# Fitting a minibinder to the edge of a phage protein

An exposed beta strand offers backbone hydrogen bonds, but water can satisfy those too, so a binder must also suit the side chains around it. On this target, a bacteriophage protein from Mycobacteroides, that means a mix of nonpolar patches, charged groups and an acidic loop.

Target sequence: MNQDVAAESPNNTKKLFAIKVIHTHDGYDGGPISYEHIVSTDGNEDDVALFETESAAAGWMADHGYKTLDESRSGLLASFEAQYAKDLQQYQKDLSEVEKMRAAGVAARLHPKLSHPREPAISEFWVPSIYHEIVPASVVG

Starting minibinder, 85 residues: MRRRPVAIFFGKSSRPVLDLDEIRKALERAGVADAEFEGDTLIITAYDADGDEVTIRRNINADSITRVQLAVIDGEPYLKIYFRE

Folding the sequences together gives this model.
């Protein structure tokens, strides 16, 4: 990328934004292990992607399918809620079948054992294996 | 805090080429503790966020450097070194 920076000034600081990518692995017991770096433009590792506004950075993330931690957590929770709804429907169906068995005189010890599904929750410590965040940047001089 | 080397990235500009003294001054303004050239290798001594000294070696054509800037990204210092077109 061939660009001149604006005219030099001793106190000329320009506020910009960058995108950080975070790779995570949960250590079994020794705590999380993470590796992070700043997103570069289109595979050029020496040319960090910088944006004039947070909105421009967000647009770039959306174009690349990059998600924040909050977006990843929200997606997982929505998946759990969908599964819970299915599990609850199956539980209600199973209760109806147990009542049919009871009405038919089937001994209780032969009935399937049922438990109400648990409401979904995500551990406050859960993180995806990869996520992104917009971070502040600046250039001086 | 972990030790973190100063990362360097590059650009191009039409500004006049700097001599070695000008390059050293520009690096000092950008926060580099020390800079040496061994042939085509730039050797930079800088400090990370914990105050620990970090040494970075990079193959760089010093004869074509036109500008050096400090970039701070997520609180970490980086150098941007510009070359003549």
């Amino acid at each position: 990328m061939n660009q001149d920076v604006a005219a030099e000034s001793p106190n000329n600081t320009k506020k910009l934004f960058a995108i950080k990518v975070i790779h995570t692995h949960d250590g079994y017991d020794g705590g999380p292990i993470s590796y992070e770096h700043i997103v570069s433009t289109d595979g050029n590792e020496d040319d960090v992607a910088l944006f004039e506004t947070e909105s421009a950075a967000a647009g770039w993330m959306a174009d690349h399918g990059y998600k924040t931690l909050d977006e990843s957590r929200s997606g997982l929770l929505a998946s759990f809620e969908a599964q819970y709804a299915k599990d609850l429907q199956q539980y209600q169906k199973d209760l109806s079948e147990v009542e049919k068995m009871r009405a038919a005189g089937v001994a209780a010890r032969l009935h399937p054992k049922l438990s109400h599904p648990r409401e979904p929750a995500i551990s406050e410590f859960w993180v995806p294996s990869i996520y992104h965040e917009i971070v502040p940047a600046s250039v001086v001089g | 805090m972990r030790r973190r080397p100063v990362a360097i990235f590059f650009g191009k500009s039409s500004r006049p080429v700097l001599d070695l003294d000008e390059i050293r001054k520009a690096l000092e303004r950008a926060g580099v503790a020390d800079a040496e050239f061994e042939g085509d290798t730039l050797i930079i001594t800088a400090y990370d966020a914990d105050g620990d000294e970090v040494t970075i070696r990079r193959n760089i054509n010093a004869d074509s450097i036109t500008r050096v800037q400090l970039a701070v990204i997520d609180g970490e210092p980086y150098l941007k070194i510009y070359f003549r077109e």

At the start, binder strand 5 pairs with the target's C-terminal strand at S138 and V140, while binder F9 lies against target D46 and V48. Every structure and outcome here comes from prediction, with nothing measured. Each candidate makes replacements in the incumbent, the best design so far, and is compared with it.

## 1. L70V, D74E and E76R

Problem: Binder L70, in strand 5, pairs backbones with target V140. Loop residue D74 forms a salt bridge with target K20 near E36, touches V135 and bonds to the P136 backbone. Binder E76, in strand 6, has no steady partner. What does replacing all three do?

Solution: Predicted affinity is higher, making this the incumbent. V70 keeps the pairing, E74 keeps the salt bridge but leaves target V135 and P136, and R76 stays free. The binder shifts, bringing its A71 against target L50. No single replacement can be credited.

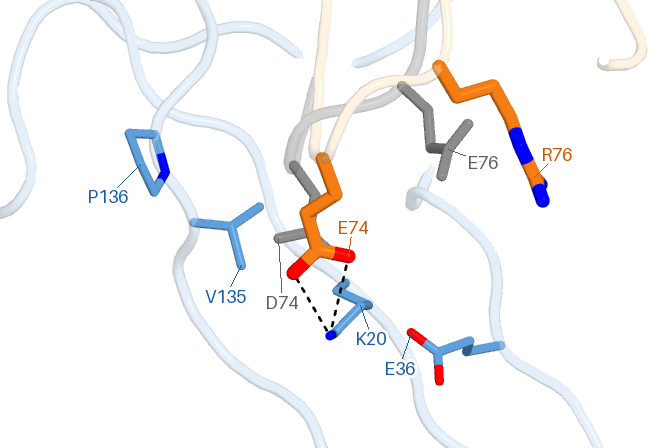
D74E and E76R with target K20, E36, V135 and P136, showing old side chains in gray, new ones in orange and the target's residues in blue. Dashes in these pictures mark polar contacts in a single prediction; the description keeps to bonds found in a majority of the models.

## 2. R29N and E74D

Problem: Binder R29, in helix 1, grazes target N11 and V140, while E74 pairs with target K20. What if both get shorter?

Solution: The modelled interface deteriorates. D74 regains target V135 and P136, but N29 has no steady contact. In the shifted pose, binder A71 leaves target L50 and binder K80 loses its hydrogen bond to target V48, which may outweigh the gains.

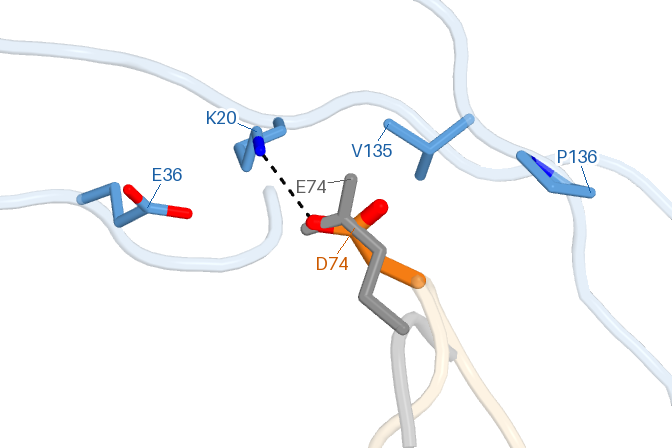
E74D beside target K20, E36, V135 and P136.

## 3. A26V

Problem: Binder A26, in helix 1, makes no lasting target contact. How does valine compare?

Solution: The modelled interface improves, and V26 is carried forward. It rests on target V140, probably burying nonpolar surface beyond alanine's reach. The pose adjusts, bringing binder I73 to target A18 and binder K80 against target D47.

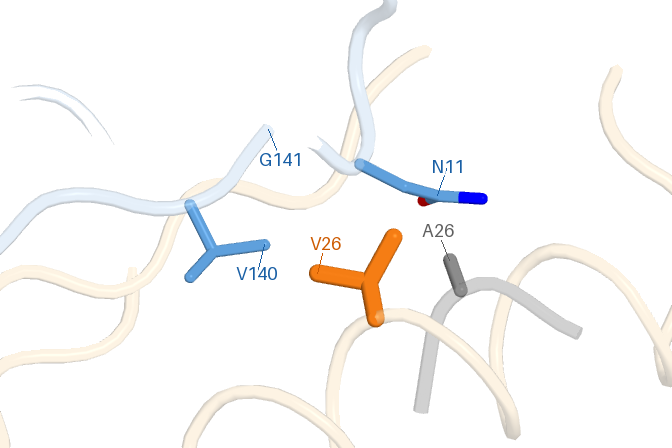
A26V near target N11, V140 and G141, with the old binder laid onto the new pose.

## 4. I8Q, F9Y and R67M

Problem: In binder strand 1, I8 brushes target D46 and F9 lies against target N44, D46 and D47. Strand 5's R67 hydrogen-bonds to the target G141 backbone. How do replacements at all three fare?

Solution: Predicted affinity is much lower. Q8 bonds to the backbone of target D47 and Y9 touches only that residue. M67 loses target G141, and the shifted binder's V26 leaves target V140. Any of these changes could contribute.

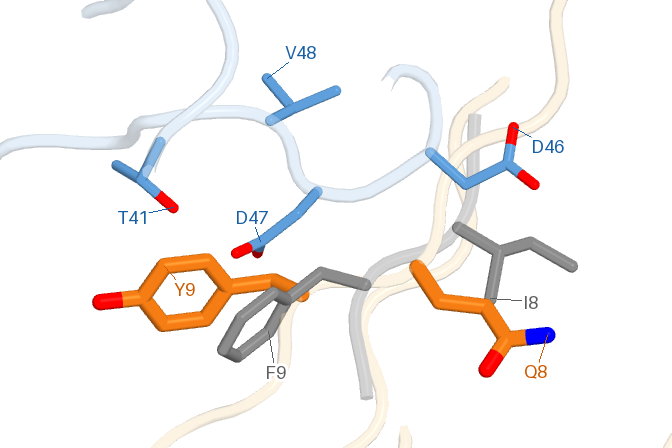
F9Y and I8Q near target T41, D46, D47 and V48, with the old binder overlaid on the new pose.

## 5. I8L and R67A

Problem: Binder I8 skims target D46, and R67 bonds to target G141. What happens when these change without F9?

Solution: The modelled interface deteriorates sharply. Neither new residue holds a target contact. Losing arginine's hydrogen bond is the likelier cause, although it is not isolated.

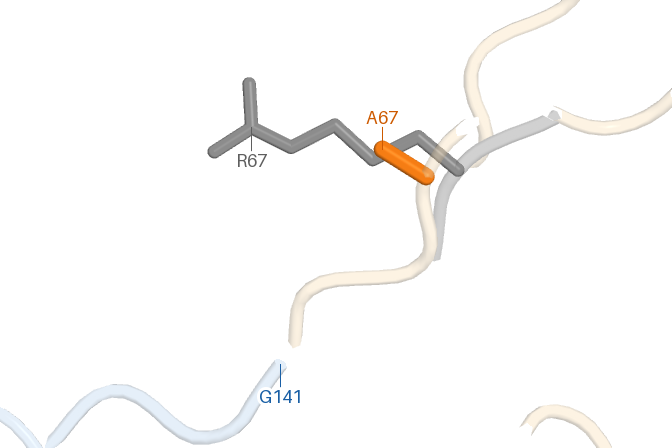
R67A beside target G141.

## 6. K80Y

Problem: Binder K80, in strand 6, forms a salt bridge with target D47 and a hydrogen bond to the target V48 backbone. What does tyrosine do here?

Solution: Predicted affinity is far lower. Y80 keeps the hydrogen bond and leans on target V48, but the salt bridge disappears, and binder F9 also loses target D47. Lysine's charge probably helps hold this acidic loop.

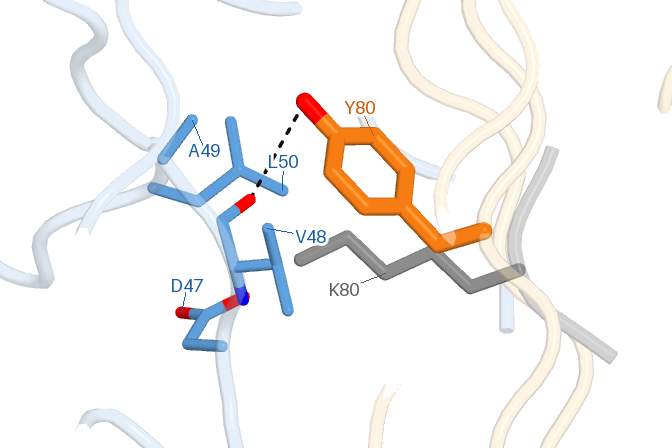
K80Y with target D47, V48, A49 and L50.

## 7. I73L

Problem: Binder I73, in strand 5, nestles among target A18, I38 and A137. Does moving its branch point matter?

Solution: The modelled interface deteriorates severely, leaving no reliable pose. Leucine is similarly hydrophobic, so the cause may be its shape or its weaker preference for strands.

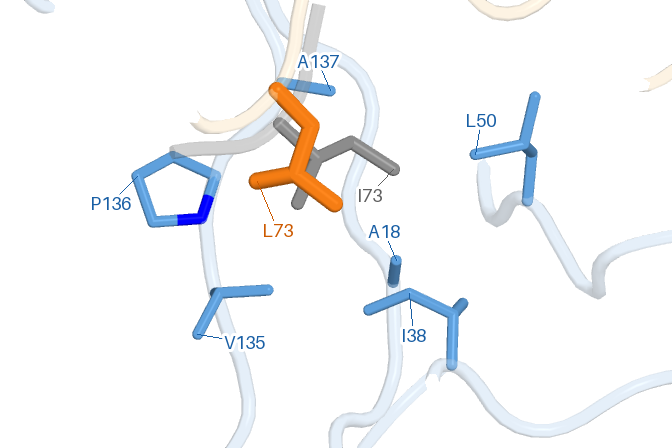
I73L amid target residues including A18, I38 and A137.

## 8. R29V and A49S

Problem: Binder R29 now lies against target V140, while the binder's loop residue A49 has no steady contact. What do valine and serine bring?

Solution: Predicted affinity is higher, and both replacements join the incumbent. V29 touches target N11 and V140, and binder V26 gains target G141. Since S49 stays free, closer helix packing is the plausible, though unisolated, explanation.

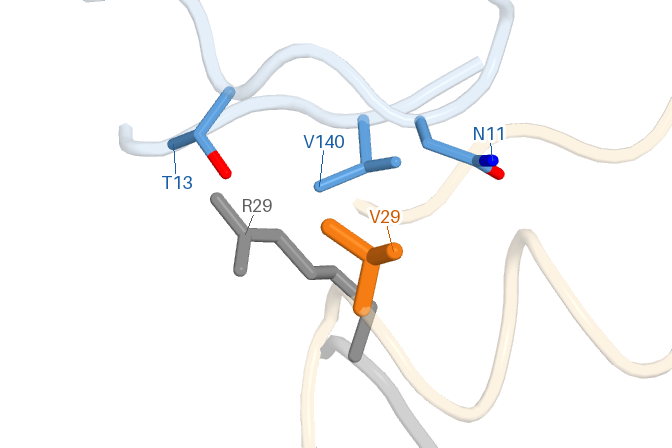
R29V near target N11, T13 and V140.

## 9. V70Y

Problem: Binder V70 pairs with target V140 through its backbone. How does an aromatic side chain fare?

Solution: This candidate's predicted affinity is much lower. The pairing survives, but binder V26 and Q69 stop packing against target G141, and binder F9 leaves target N44. The bulky ring may disturb neighbouring packing.

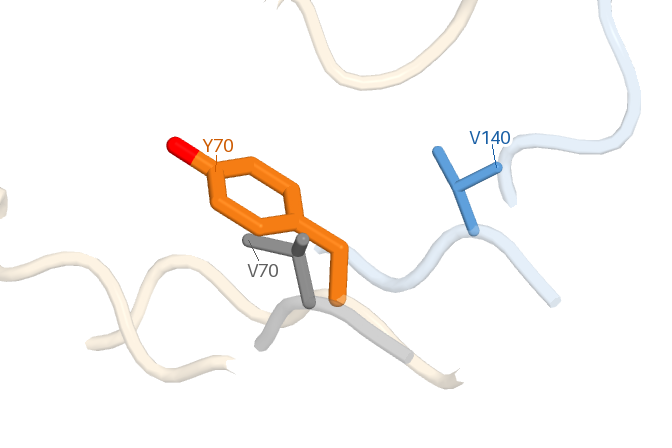
V70Y beside target V140.

## 10. A71Q, V72A and K80R

Problem: In binder strand 5, A71 touches target L50 and V72 pairs with target S138. Binder K80 holds target D47 and V48. What follows from replacing all three?

Solution: The modelled interface deteriorates greatly. A72 keeps its pairing, but Q71 makes only glancing contacts. R80 bonds to the target D46 backbone and loses the D47 salt bridge, suggesting that positive charge alone does not secure it.

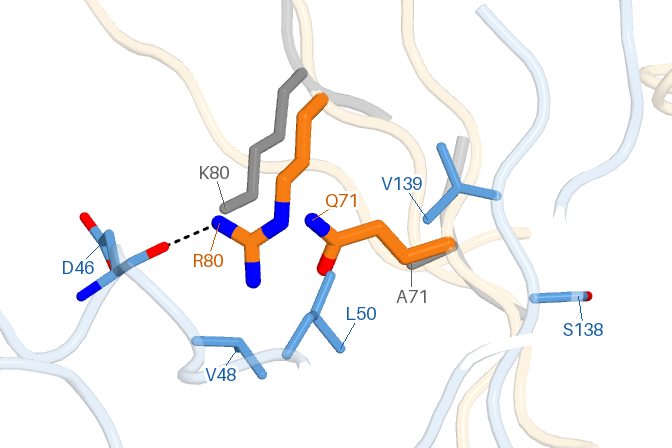
K80R and A71Q near target D46, V48, L50, S138 and V139, with the old binder placed on the new pose.

## 11. V26T and Q69M

Problem: Binder V26 covers target V140 and G141. Strand 5's Q69 touches target V139 and hydrogen-bonds to the G141 backbone. What if the first becomes polar and the second nonpolar?

Solution: Predicted affinity ends up far lower. T26 keeps target V140, and M69 touches target V139 and L50, but both lose G141. Binder A30 also leaves target V140. A looser hold on the target's terminus may be responsible.

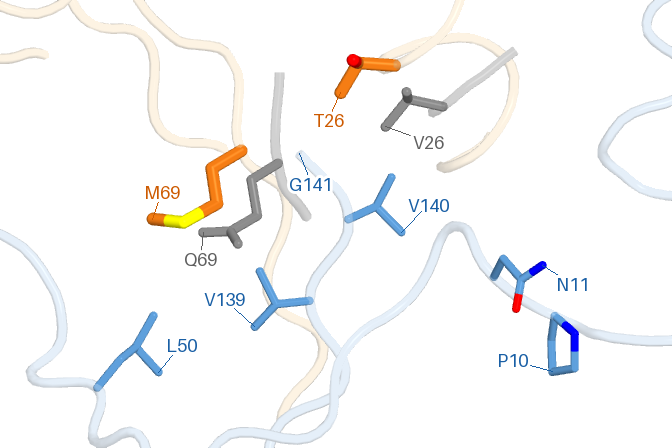
Q69M and V26T with target residues including L50, V139, V140 and G141.

## 12. A71N and K80L

Problem: Binder A71 meets target L50, and K80 engages target D47 and V48. How do asparagine and leucine compare?

Solution: The modelled interface deteriorates drastically, with no dependable placement. Leucine cannot form a salt bridge, a plausible cause, though N71 may contribute.

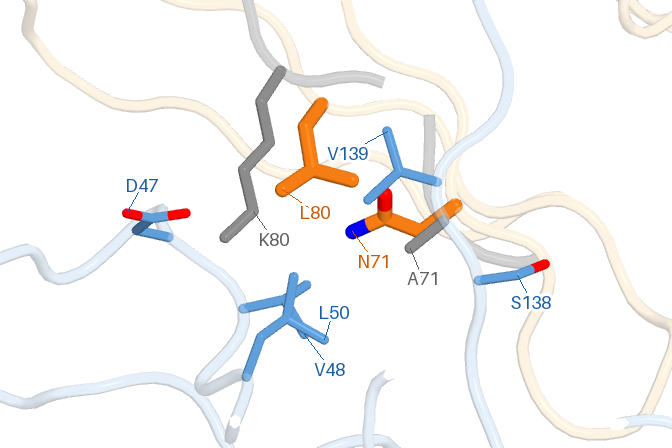
K80L and A71N near target D47, V48, L50, S138 and V139.

## 13. I8E and F9N

Problem: Binder I8 grazes target D46, while F9 spans target N44, D46 and D47. Do these polar replacements suit that loop?

Solution: Predicted affinity is much lower. The pose moves, and neither new residue keeps a steady contact. Glutamate may be repelled by the aspartates, and asparagine lacks the ring's broad surface.

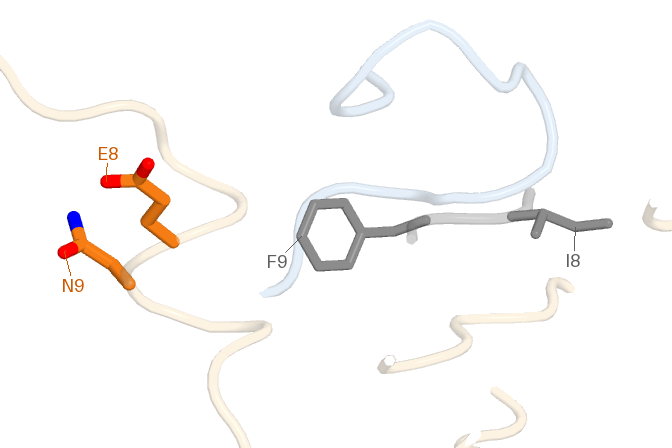
F9N and I8E, with the old binder laid onto the new pose and no target residue close enough to draw.

## 14. Q69R, V70F and I73W

Problem: Binder Q69 contacts target V139 and G141, V70 pairs with target V140, and I73 sits among target A18, I38 and A137. What does enlarging all three do?

Solution: The modelled interface deteriorates heavily, and no trustworthy pose emerges. Crowding is plausible, but there are no contacts to confirm it.

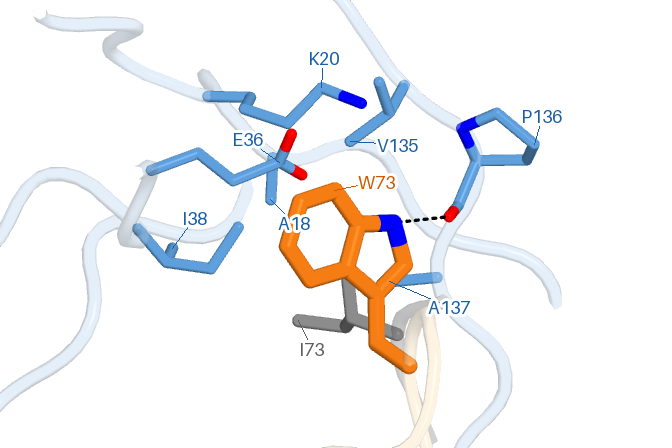
I73W among target residues including A18, I38 and A137.

## 15. F9G, A71Y and K80E

Problem: Binder F9 and K80 both meet the target loop around D47, and A71 touches target L50. How do changes in size and charge play out?

Solution: Predicted affinity is far lower, and the binder's position becomes uncertain. Losing the ring, crowding target L50 and placing an acid near target D47 could each contribute.

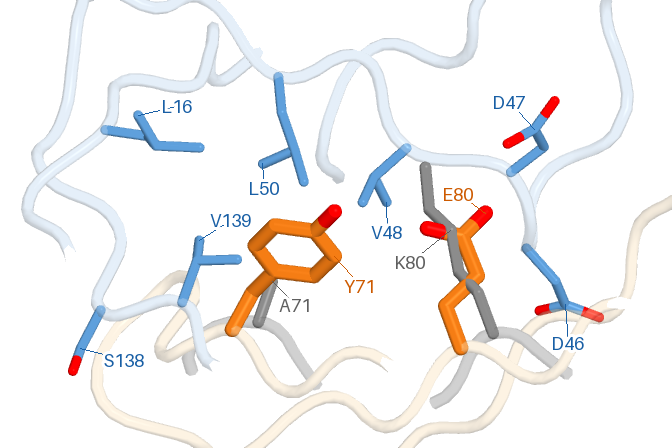
A71Y and K80E laid onto the earlier pose, near target residues including D47, V48 and L50.

## 16. K25Q, V26F and V70F

Problem: In binder helix 1, K25 brushes target N11 and V26 covers target V140 and G141. Binder V70 pairs with target V140. What do an amide and two rings change?

Solution: The modelled interface deteriorates markedly. Q25 has no steady contact, F26 touches only target G141, and F70 keeps its pairing. Binder A71 leaves target L50. Excess bulk is a reasonable guess.

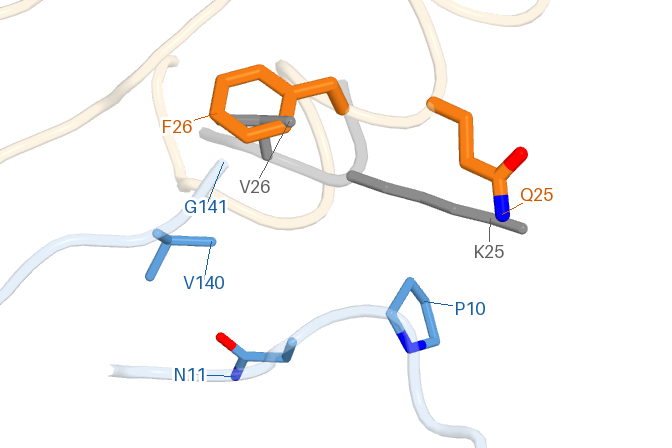
V26F and K25Q near target P10, N11, V140 and G141.

## 17. R2S, V70Y and E74D

Problem: Binder R2, in a loop, has no steady partner, V70 pairs with target V140, and E74 bridges to target K20. How does this combination fare?

Solution: Its predicted affinity is much lower. S2 stays free and D74 adds target V135 and P136, but binder F9 loses target N44 and D47, and V26 loses target G141. The pattern resembles V70Y alone, which may explain it.

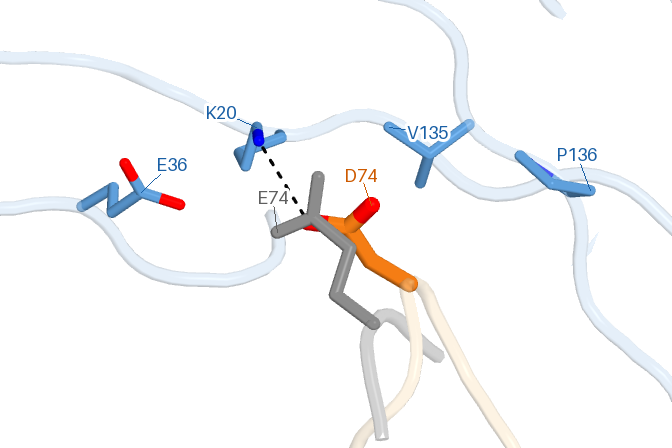
E74D with target K20, E36, V135 and P136.

## 18. F9H

Problem: Binder F9 rests on target N44, D46 and D47. What does a smaller, polar ring do?

Solution: Predicted affinity is essentially unchanged, so the incumbent stays. H9 hydrogen-bonds to target N44 and D47 while lying against D46 and D47. Those bonds may offset the smaller nonpolar surface.

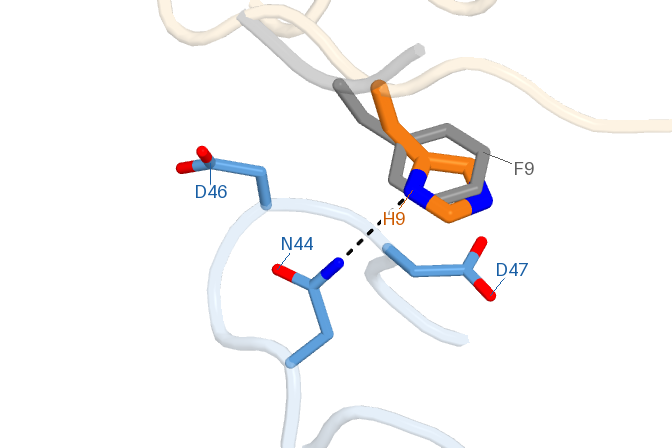
F9H beside target N44, D46 and D47.

## 19. I73V, E74N and Y78Q

Problem: Binder I73 contacts target A18, I38 and A137, E74 pairs with target K20, and strand 6's Y78 covers target I38 and V48. What if all three shrink?

Solution: The modelled interface deteriorates steeply, without a credible pose. Reduced cover of target I38 and loss of the salt bridge are both possible causes.

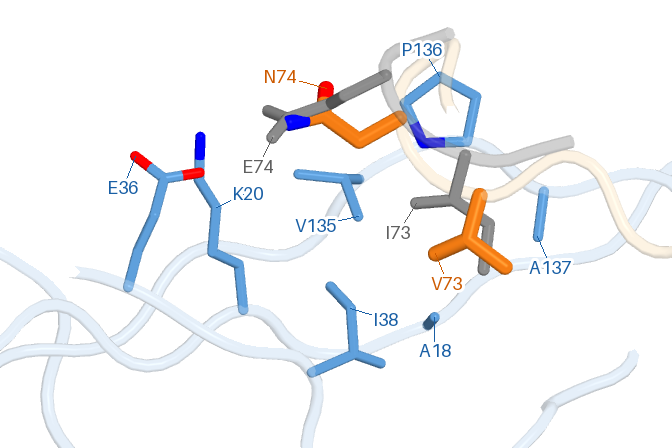
I73V and E74N near target residues including A18, K20, I38 and A137.

## The resulting design

Candidate 8 is the overall best, with far higher predicted affinity than the start. It carries A26V, R29V, A49S, L70V, D74E and E76R.

Final sequence: MRRRPVAIFFGKSSRPVLDLDEIRKVLEVAGVADAEFEGDTLIITAYDSDGDEVTIRRNINADSITRVQVAVIEGRPYLKIYFRE

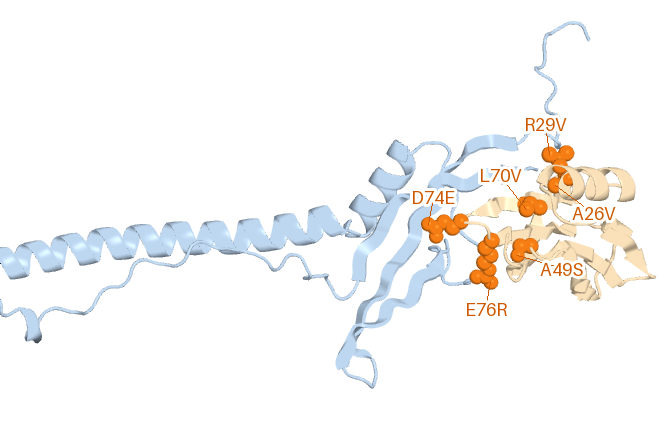
The final complex, with the target pale blue, the binder pale orange and side chains that differ from the start as orange spheres.

## What this target wants

The predictions favor a binder strand that pairs with target V140 and S138 through positions 70 and 72, with compact nonpolar side chains nearby. Binder V26, V29 and A30 cover target V140, binder A71 meets target L50, and binder I73 fits among target A18, I38 and A137. Binder Y78 extends that cover over target I38 and V48.

At the acidic loop, they favor lysine at binder position 80, paired with target D47, and phenylalanine or histidine at position 9. Binder R67 and Q69 supply hydrogen bonds to target G141, while an acid at binder position 74 meets target K20.

The clearest replacements to avoid, each tested alone, are V70Y, I73L and K80Y. Combined replacements also argue, less directly, against giving up the ring at binder position 9, the hydrogen bonds at 67 and 69, or the small side chain at 71.